# Nanobody variants against a short-chain dehydrogenase/reductase

Target, short-chain dehydrogenase/reductase SDR: MVHNAALVRPDRPGELSVRAHLDAWAVNVVGALTTTAHVAPGMARRGGGSFIVTGGMPEAKPEYVGLSLGKAGVRALVELLDKEYGPSGVHVATVTVAGPVAPGTPFDPDDIAEHYWRLHTQPRERWQREVVHSG

Starting nanobody, numbered sequentially rather than by an antibody scheme: EVQLVESGGGLVQPGGSLRLSCTASGMTYPIFGMGWYRQAPGNQRELAATITSGGSTNYADSVKGRFTISRDKNTVYLQMNSLKPEDTAVYYCHLLLSAFSFLLIGYWGQGTQVTVSS

Computed backbone of the complex, before any changes:
């Protein structure tokens, strides 16, 4: 079972206030950053672990400015955290979901969930930073 | 701080049974799922069985019909029956937490040795 709740709000450039953009960024990017930074050092001392962030928007779209920026931020975040904690045995990765999640479609939550289980269990020499679920 | 405490491993003859348990504590986020993975010497860690918070289970083909995974709140169990020498491995508890609906955090236990030999 995959939790794929998103703060998905369509917006064209300039439609969201500065405050709304900052709130979206905090939820979509900074929350994962601060949680990982808090948890990862202890995890590393206990032999490693993983952080998998649900991504999306492999292509930026002007009708989803806030979401597009947030998901681009997630890709950068994953790269940064992997560089910081990867040497200590902490796998940081993203699953980029390239379409709307819905049961009985090519974006079935159960099919998407397989990527999470596989990423969490990858041996270090096969660690992927990103897996794209295209449908 | 999240901790996983495994127990139930040991030495058993072929055809025997063991029951592994793993209790998770210190979580500040909901459990997404728990499971058991195993690693024989010289091999990569591989899935044995997983169970989601909703109760959905998944088993490796090599253990289907012999192993049963179950969960009682923060404790996951693996009932291993009809054990074979090929099941000899260190068995690792795996805990997957869901934070903010978009971040999954995976933890590994220290492992418990299961040895099946005559």
């Amino acid at each position: 079972m995959v939790h794929n709740a998103a703060l998905v709000r369509p917006d064209r450039p300039g439609e969201l206030s500065v405050r709304a953009h900052l709130d979206a960024w905090a939820v979509n990017v900074v929350g994962a950053l601060t949680t990982t930074a808090h948890v990862a050092p202890g995890m590393a001392r206990r032999g490693g672990g993983s952080f998998i962030v649900t991504g999306g928007m492999p292509e930026a779209k002007p009708e989803y400015v806030g979401l597009s920026l947030g998901k681009a931020g997630v890709r950068a975040l994953v790269e940064l955290l992997d560089k910081e904690y990867g040497p200590s045995g902490v796998h940081v990765a993203t699953v980029t979901v390239a379409g709307p999640v819905a049961p009985g479609t090519p974006f079935d939550p159960d099919d998407i969930a397989e990527h999470y289980w596989r990423l969490h269990t990858q041996p270090r020499e096969r660690w992927q930073r990103e897996v794209v679920h295209s449908g | 701080e999240v901790q996983l405490v495994e127990s139930g491993g040991g030495l058993v003859q072929p055809g025997g049974s063991l029951r592994l348990s793993c209790t998770a504590s210190g979580m500040t986020y909901p459990i997404f799922g728990m499971g058991w993975y195993r690693q024989a010497p010289g091999n990569q860690r591989e899935l044995a069985a997983t169970i989601t918070s909703g109760g959905s289970t998944n088993y490796a083909d090599s253990v289907k019909g012999r192993f049963t995974i179950s969960r009682d709140k923060n404790t996951v169990y693996l009932q291993m029956n009809s054990l074979k020498p090929e099941d000899t491995a260190v068995y690792y508890c795996h805990l997957l937490l869901s934070a903010f609906s978009f971040l999954l955090i995976g933890y590994w236990g220290q492992g418990t040795q299961v040895t099946v030999s005559s």

All structures and binding effects here were computed predictions, not laboratory measurements.

## I105L and G106D

In the binder's CDR3, I105 rested against target F51, and G106 formed a backbone hydrogen bond with target S50. With I105->L and G106->D, the complex was predicted to form far less readily. No reliable pose emerged. Aspartate may have crowded the backbone pairing, but neither mutation was tested alone.

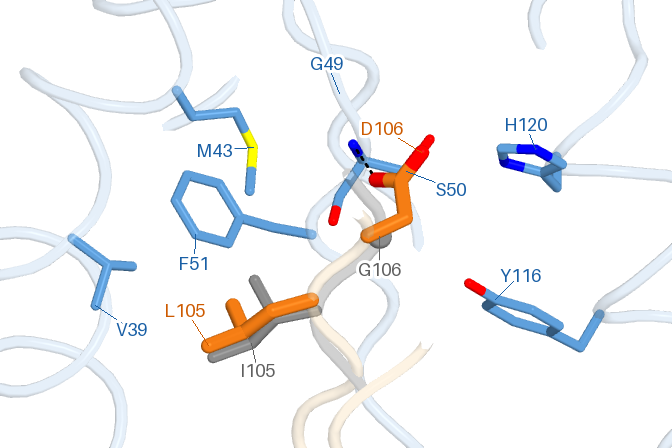
G106->D and I105->L near target S50 and F51, with old side chains gray, new ones orange and target residues blue. Only one of the repeated predictions is pictured each time, with dashes for its possible hydrogen bonds; the text goes by what most predictions agree on, which may be fewer bonds.

## F100Q and I105N

CDR3 residues F100 and I105 touched target T35 and F51, respectively. With F100->Q and I105->N in place, predicted binding fell sharply. The model could not place the binder with confidence, perhaps because two hydrophobic contacts had turned polar together.

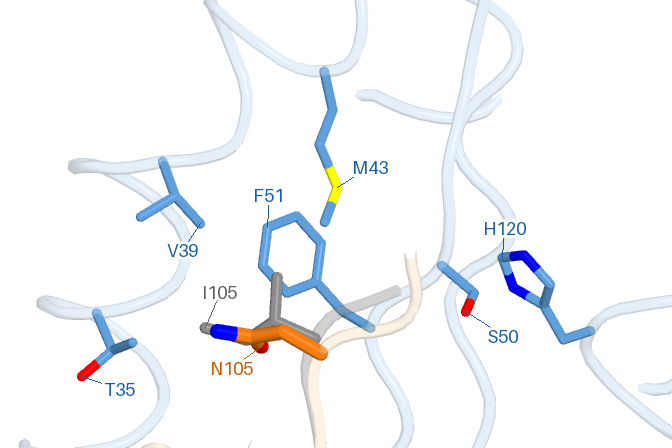
I105->N with target T35, V39 and F51.

## L96Q

L96, in CDR3, lay against target W117 and H120. The modelled interface with L96->Q was about as good as the starting one. Glutamine only grazed target I52 and W117, but new contacts elsewhere, including a hydrogen bond from binder W108 to target H120, may have compensated. The mutation was not kept.

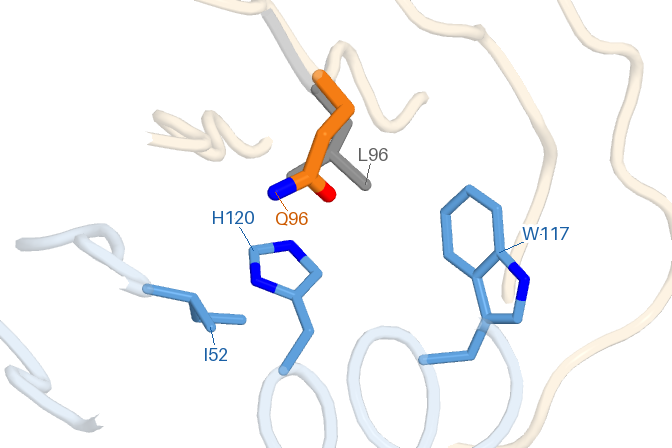
L96->Q with target I52, W117 and H120.

## L103F and G106D

In CDR3, L103 contacted target A32, T35 and F51, while G106 paired with the target S50 backbone. L103->F with G106->D probably left the binder holding far less tightly. No dependable pose was found. Both aspartate variants had now lost their pose, casting suspicion on G106->D without clearing the bulkier phenylalanine.

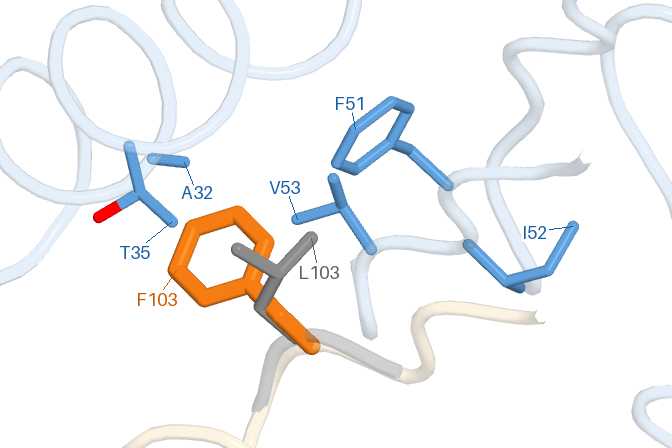
L103->F, laid onto the earlier design's pose, with target A32, T35 and F51.

## L96I and S101R

CDR3 residue L96 touched target W117 and H120, and S101 touched target A5. The L96->I, S101->R variant was a stronger predicted binder and became the working design. Isoleucine kept both ring contacts, while arginine lay against target M1. The branched isoleucine may have fitted the rings better, though this variant could not separate the two mutations.

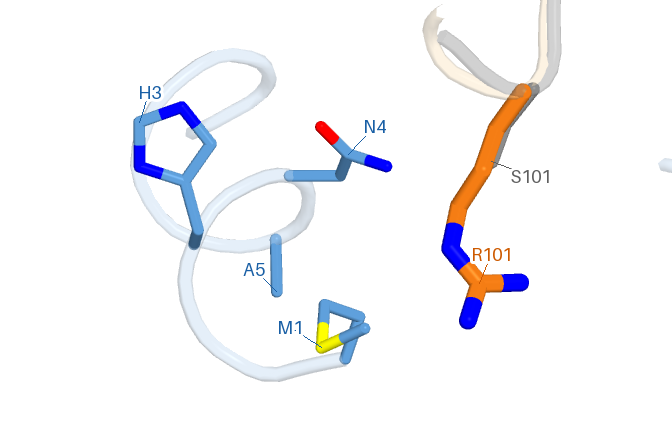
S101->R with target M1, H3, N4 and A5.

## L104I

L104, in CDR3, hydrogen-bonded backbone to backbone with target I52 and leaned on target Y116. After L104->I, the complex was expected to form less readily. Isoleucine preserved both interactions and added side-chain contact with target I52, so the contacts did not explain the decline.

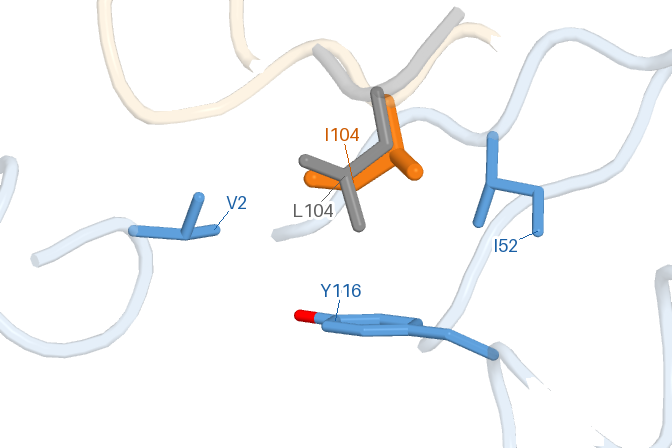
L104->I with target V2, I52 and Y116.

## R101S and L104I

Binder R101 touched target M1, and L104 engaged target I52 and Y116. With R101->S and L104->I, predicted binding stayed about level, and neither was adopted. Serine only brushed target T54, and I104 behaved as before. Binder F32 gained contacts with target A113 and Y116, possibly offsetting a cost of isoleucine that seemed to depend on context.

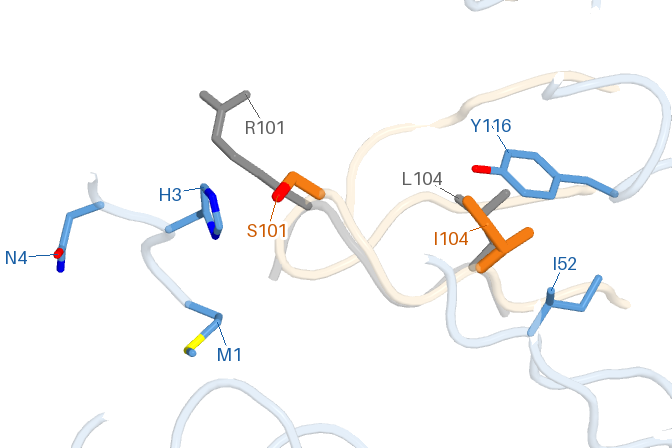
L104->I and R101->S with target M1, N4, I52 and Y116.

## R101S

R101->S alone reverted the CDR3 residue that touched target M1. The predicted interface was roughly equal to that of the working design, which retained arginine. Serine hydrogen-bonded to target N4. Since arginine appeared dispensable, L96->I probably accounted for the earlier gain.

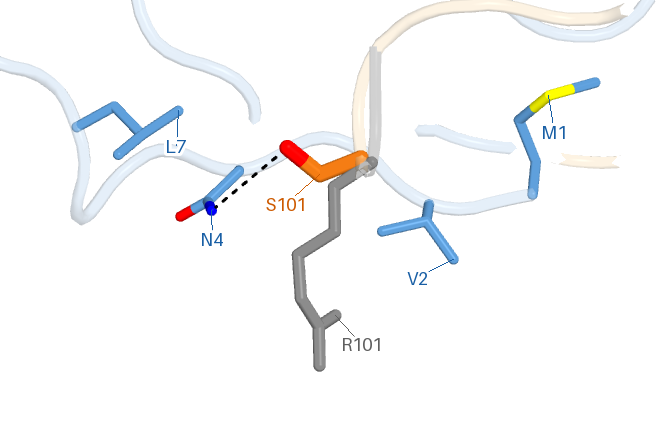
R101->S with target M1, V2, N4 and L7.

## H94I and F102V

At the base of CDR3, H94 touched target H120. Further along, F102 contacted target V53 and paired with the target T54 backbone. H94->I with F102->V was predicted to leave the binder holding far more tightly, and both entered the working design.

Isoleucine reached target W117, H120 and T121, while valine kept only the backbone bond. Binder F32 gained target A113 and Y116, and binder R45 bonded to the target T121 backbone. A nonpolar residue at 94 plausibly seated the binder better against this helix.

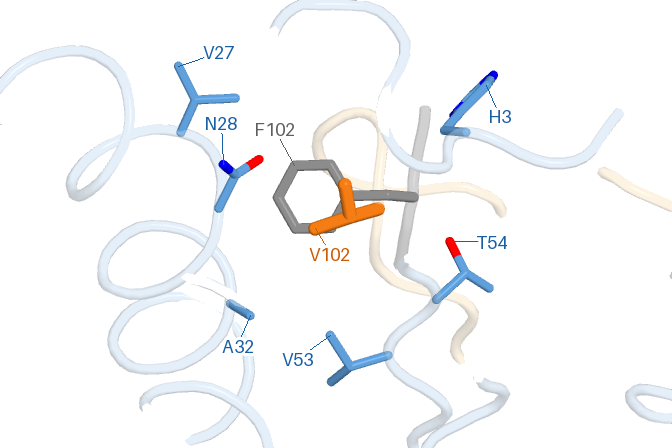
F102->V with target V27, V53 and T54.

## T50F and Y107Q

T50, in CDR2, touched target W117. Y107, in CDR3, lay against target M43 and R46, and its backbone bonded to target H120. The T50->F, Y107->Q variant was a much weaker predicted binder. Phenylalanine still met target W117, but glutamine made only glancing contacts, and binder R45 lost its bonds to the target backbone. Losing the tyrosine ring or crowding position 50 could each have contributed.

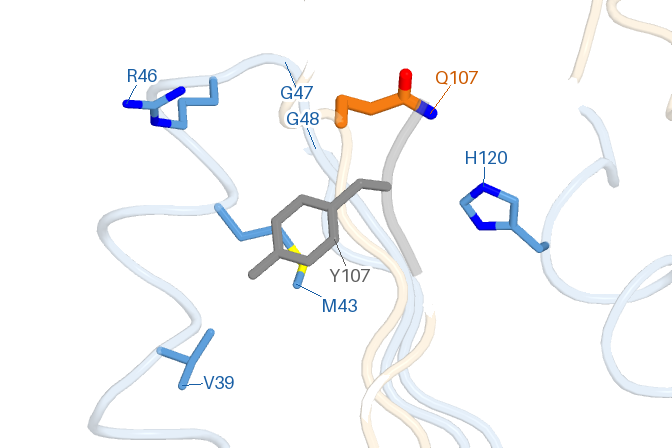
Y107->Q with target M43, R46 and H120.

## F32I and R101A

F32, in CDR1, spanned target M1, A113, Y116 and W117, while binder R101 now touched target L7. With F32->I and R101->A, the modelled complex formed less readily. Alanine touched target M1, but isoleucine found no lasting contact. Because position 101 had tolerated serine, the missing ring was the likelier cause.

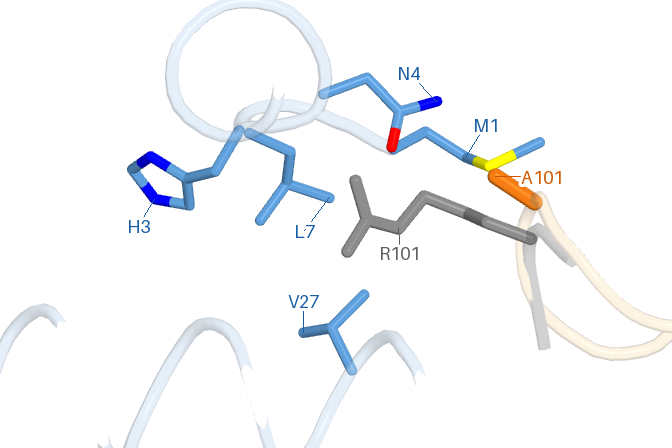
R101->A with target M1, N4 and L7.

## T52L and R101K

T52, in CDR2, only skimmed target W117, and R101 rested on target L7. With T52->L and R101->K in place, predicted binding dropped steeply. The pose shifted: lysine hydrogen-bonded to target N28 and T54, while leucine remained marginal. Binder Y29 lost target T35, and binder F32 lost target A113. The new bonds apparently did not make up for the displacement, which could not be assigned to either mutation.

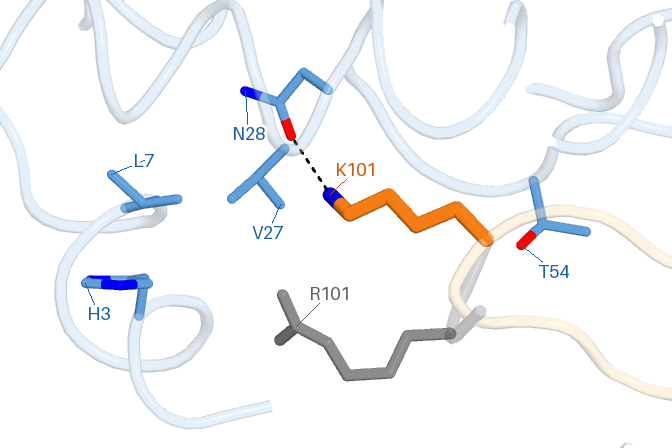
R101->K with target L7, N28 and T54.

## Y29V and F32H

In CDR1, Y29 touched target T35, and F32 covered target M1, A113, Y116 and W117. The interface with Y29->V and F32->H was predicted to be worse than the working design's. Valine had no persistent contact, and histidine only grazed target M1 and W117. Both replacements were probably too small to cover the same surface.

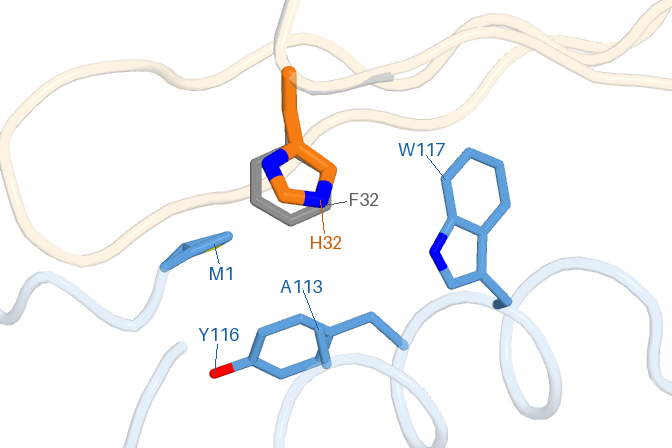
F32->H with target M1, A113, Y116 and W117.

## T52V and I96V

Binder T52 lay at the fringe of target W117, while I96 contacted target Y116, W117 and H120. T52->V with I96->V probably left the binder holding less tightly. V52 stayed peripheral, and V96 retained only target W117. Shorter reach at 96 was a plausible cause, though glutamine had been tolerated there in the starting design.

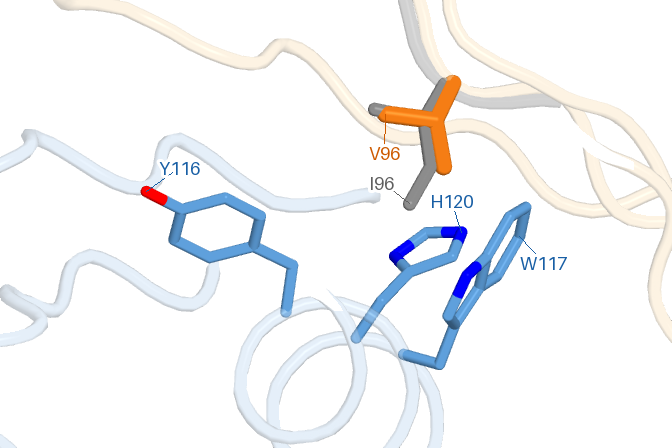
I96->V with target Y116, W117 and H120.

## V102F

V102, in CDR3, offered only its backbone bond to target T54. The V102->F variant was a stronger predicted binder and became the working design. The restored ring lay against target V27 and T54 with the bond intact, probably burying more surface. This reversion also pointed to H94->I as the source of the earlier large gain.

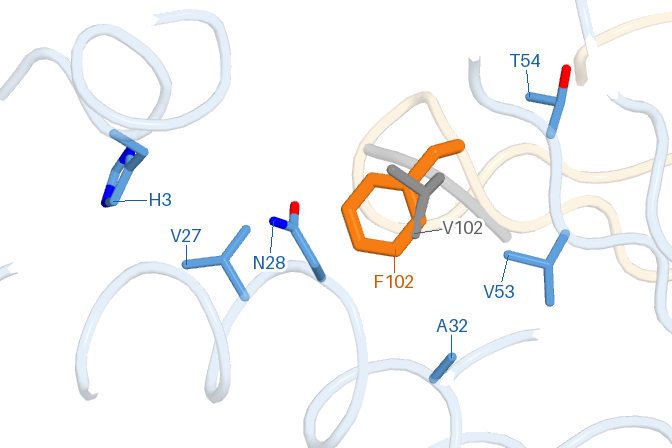
V102->F with target V27, V53 and T54.

## F32M and N58R

Binder F32 contacted target A113, Y116 and W117, and N58, in CDR2, hydrogen-bonded to target E114. After F32->M and N58->R, the complex was expected to form less readily. Arginine made a salt bridge with target E114, but methionine lost target A113, and binder S56 lost its bond to target D110. The charge pair apparently could not offset these losses.

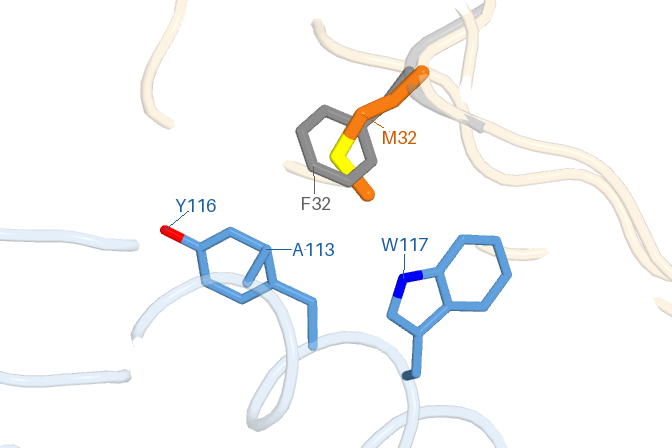
F32->M with target A113, Y116 and W117.

## F32I and I94H

Binder F32 touched target A113, Y116 and W117, and I94 touched target W117, H120 and T121. With F32->I and I94->H, predicted binding fell sharply. The pose moved, I32 had no stable contact, and histidine retained only target H120. Thinning two contacts with the same helix probably unseated the binder.

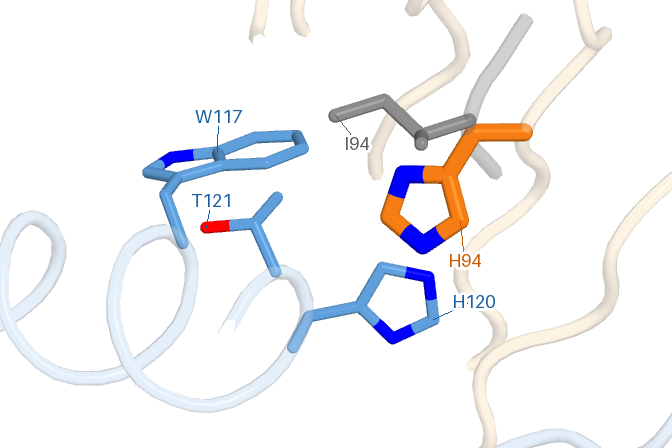
I94->H with target W117, H120 and T121.

## The resulting design

The best design carried H94->I, L96->I and S101->R. It had a confidently modelled interface and was predicted to bind far better than the start.

Final sequence: EVQLVESGGGLVQPGGSLRLSCTASGMTYPIFGMGWYRQAPGNQRELAATITSGGSTNYADSVKGRFTISRDKNTVYLQMNSLKPEDTAVYYCILILSAFRFLLIGYWGQGTQVTVSS

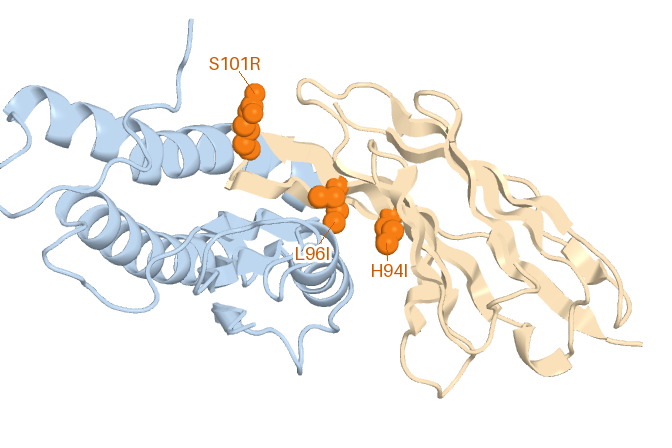
The final complex, with the target pale blue, the binder pale orange and side chains differing from the start as orange spheres.

## What the predictions favored

The predictions favored hydrophobic coverage of the target helix bearing A113, Y116, W117, H120 and T121. Binder I94 had the clearest support, with isoleucine also preferred at 96 and phenylalanine at 32. Every variant replacing F32 scored lower, although each carried a second mutation. At the edge, polar binder S56 and N58 bonded to target D110 and E114.

They also favored CDR3 pairing with a target strand, through the backbones of binder F102, L104 and G106 to target T54, I52 and S50. Phenylalanine beat valine at 102, and leucine was the safer choice at 104. Binder L103 and I105 supplied aliphatic contacts with target F51, while aromatic Y29 and F100 covered target T35, and Y107 covered target M43 and R46. Position 101 accepted serine or arginine.

On the evidence of paired mutations, the changes to avoid were aspartate at 106, polar amides at 100, 105 and 107, added bulk at 50, 52 or 103, and smaller side chains at 29 and 32. New hydrogen bonds or salt bridges brought no predicted gain when the existing packing was disturbed.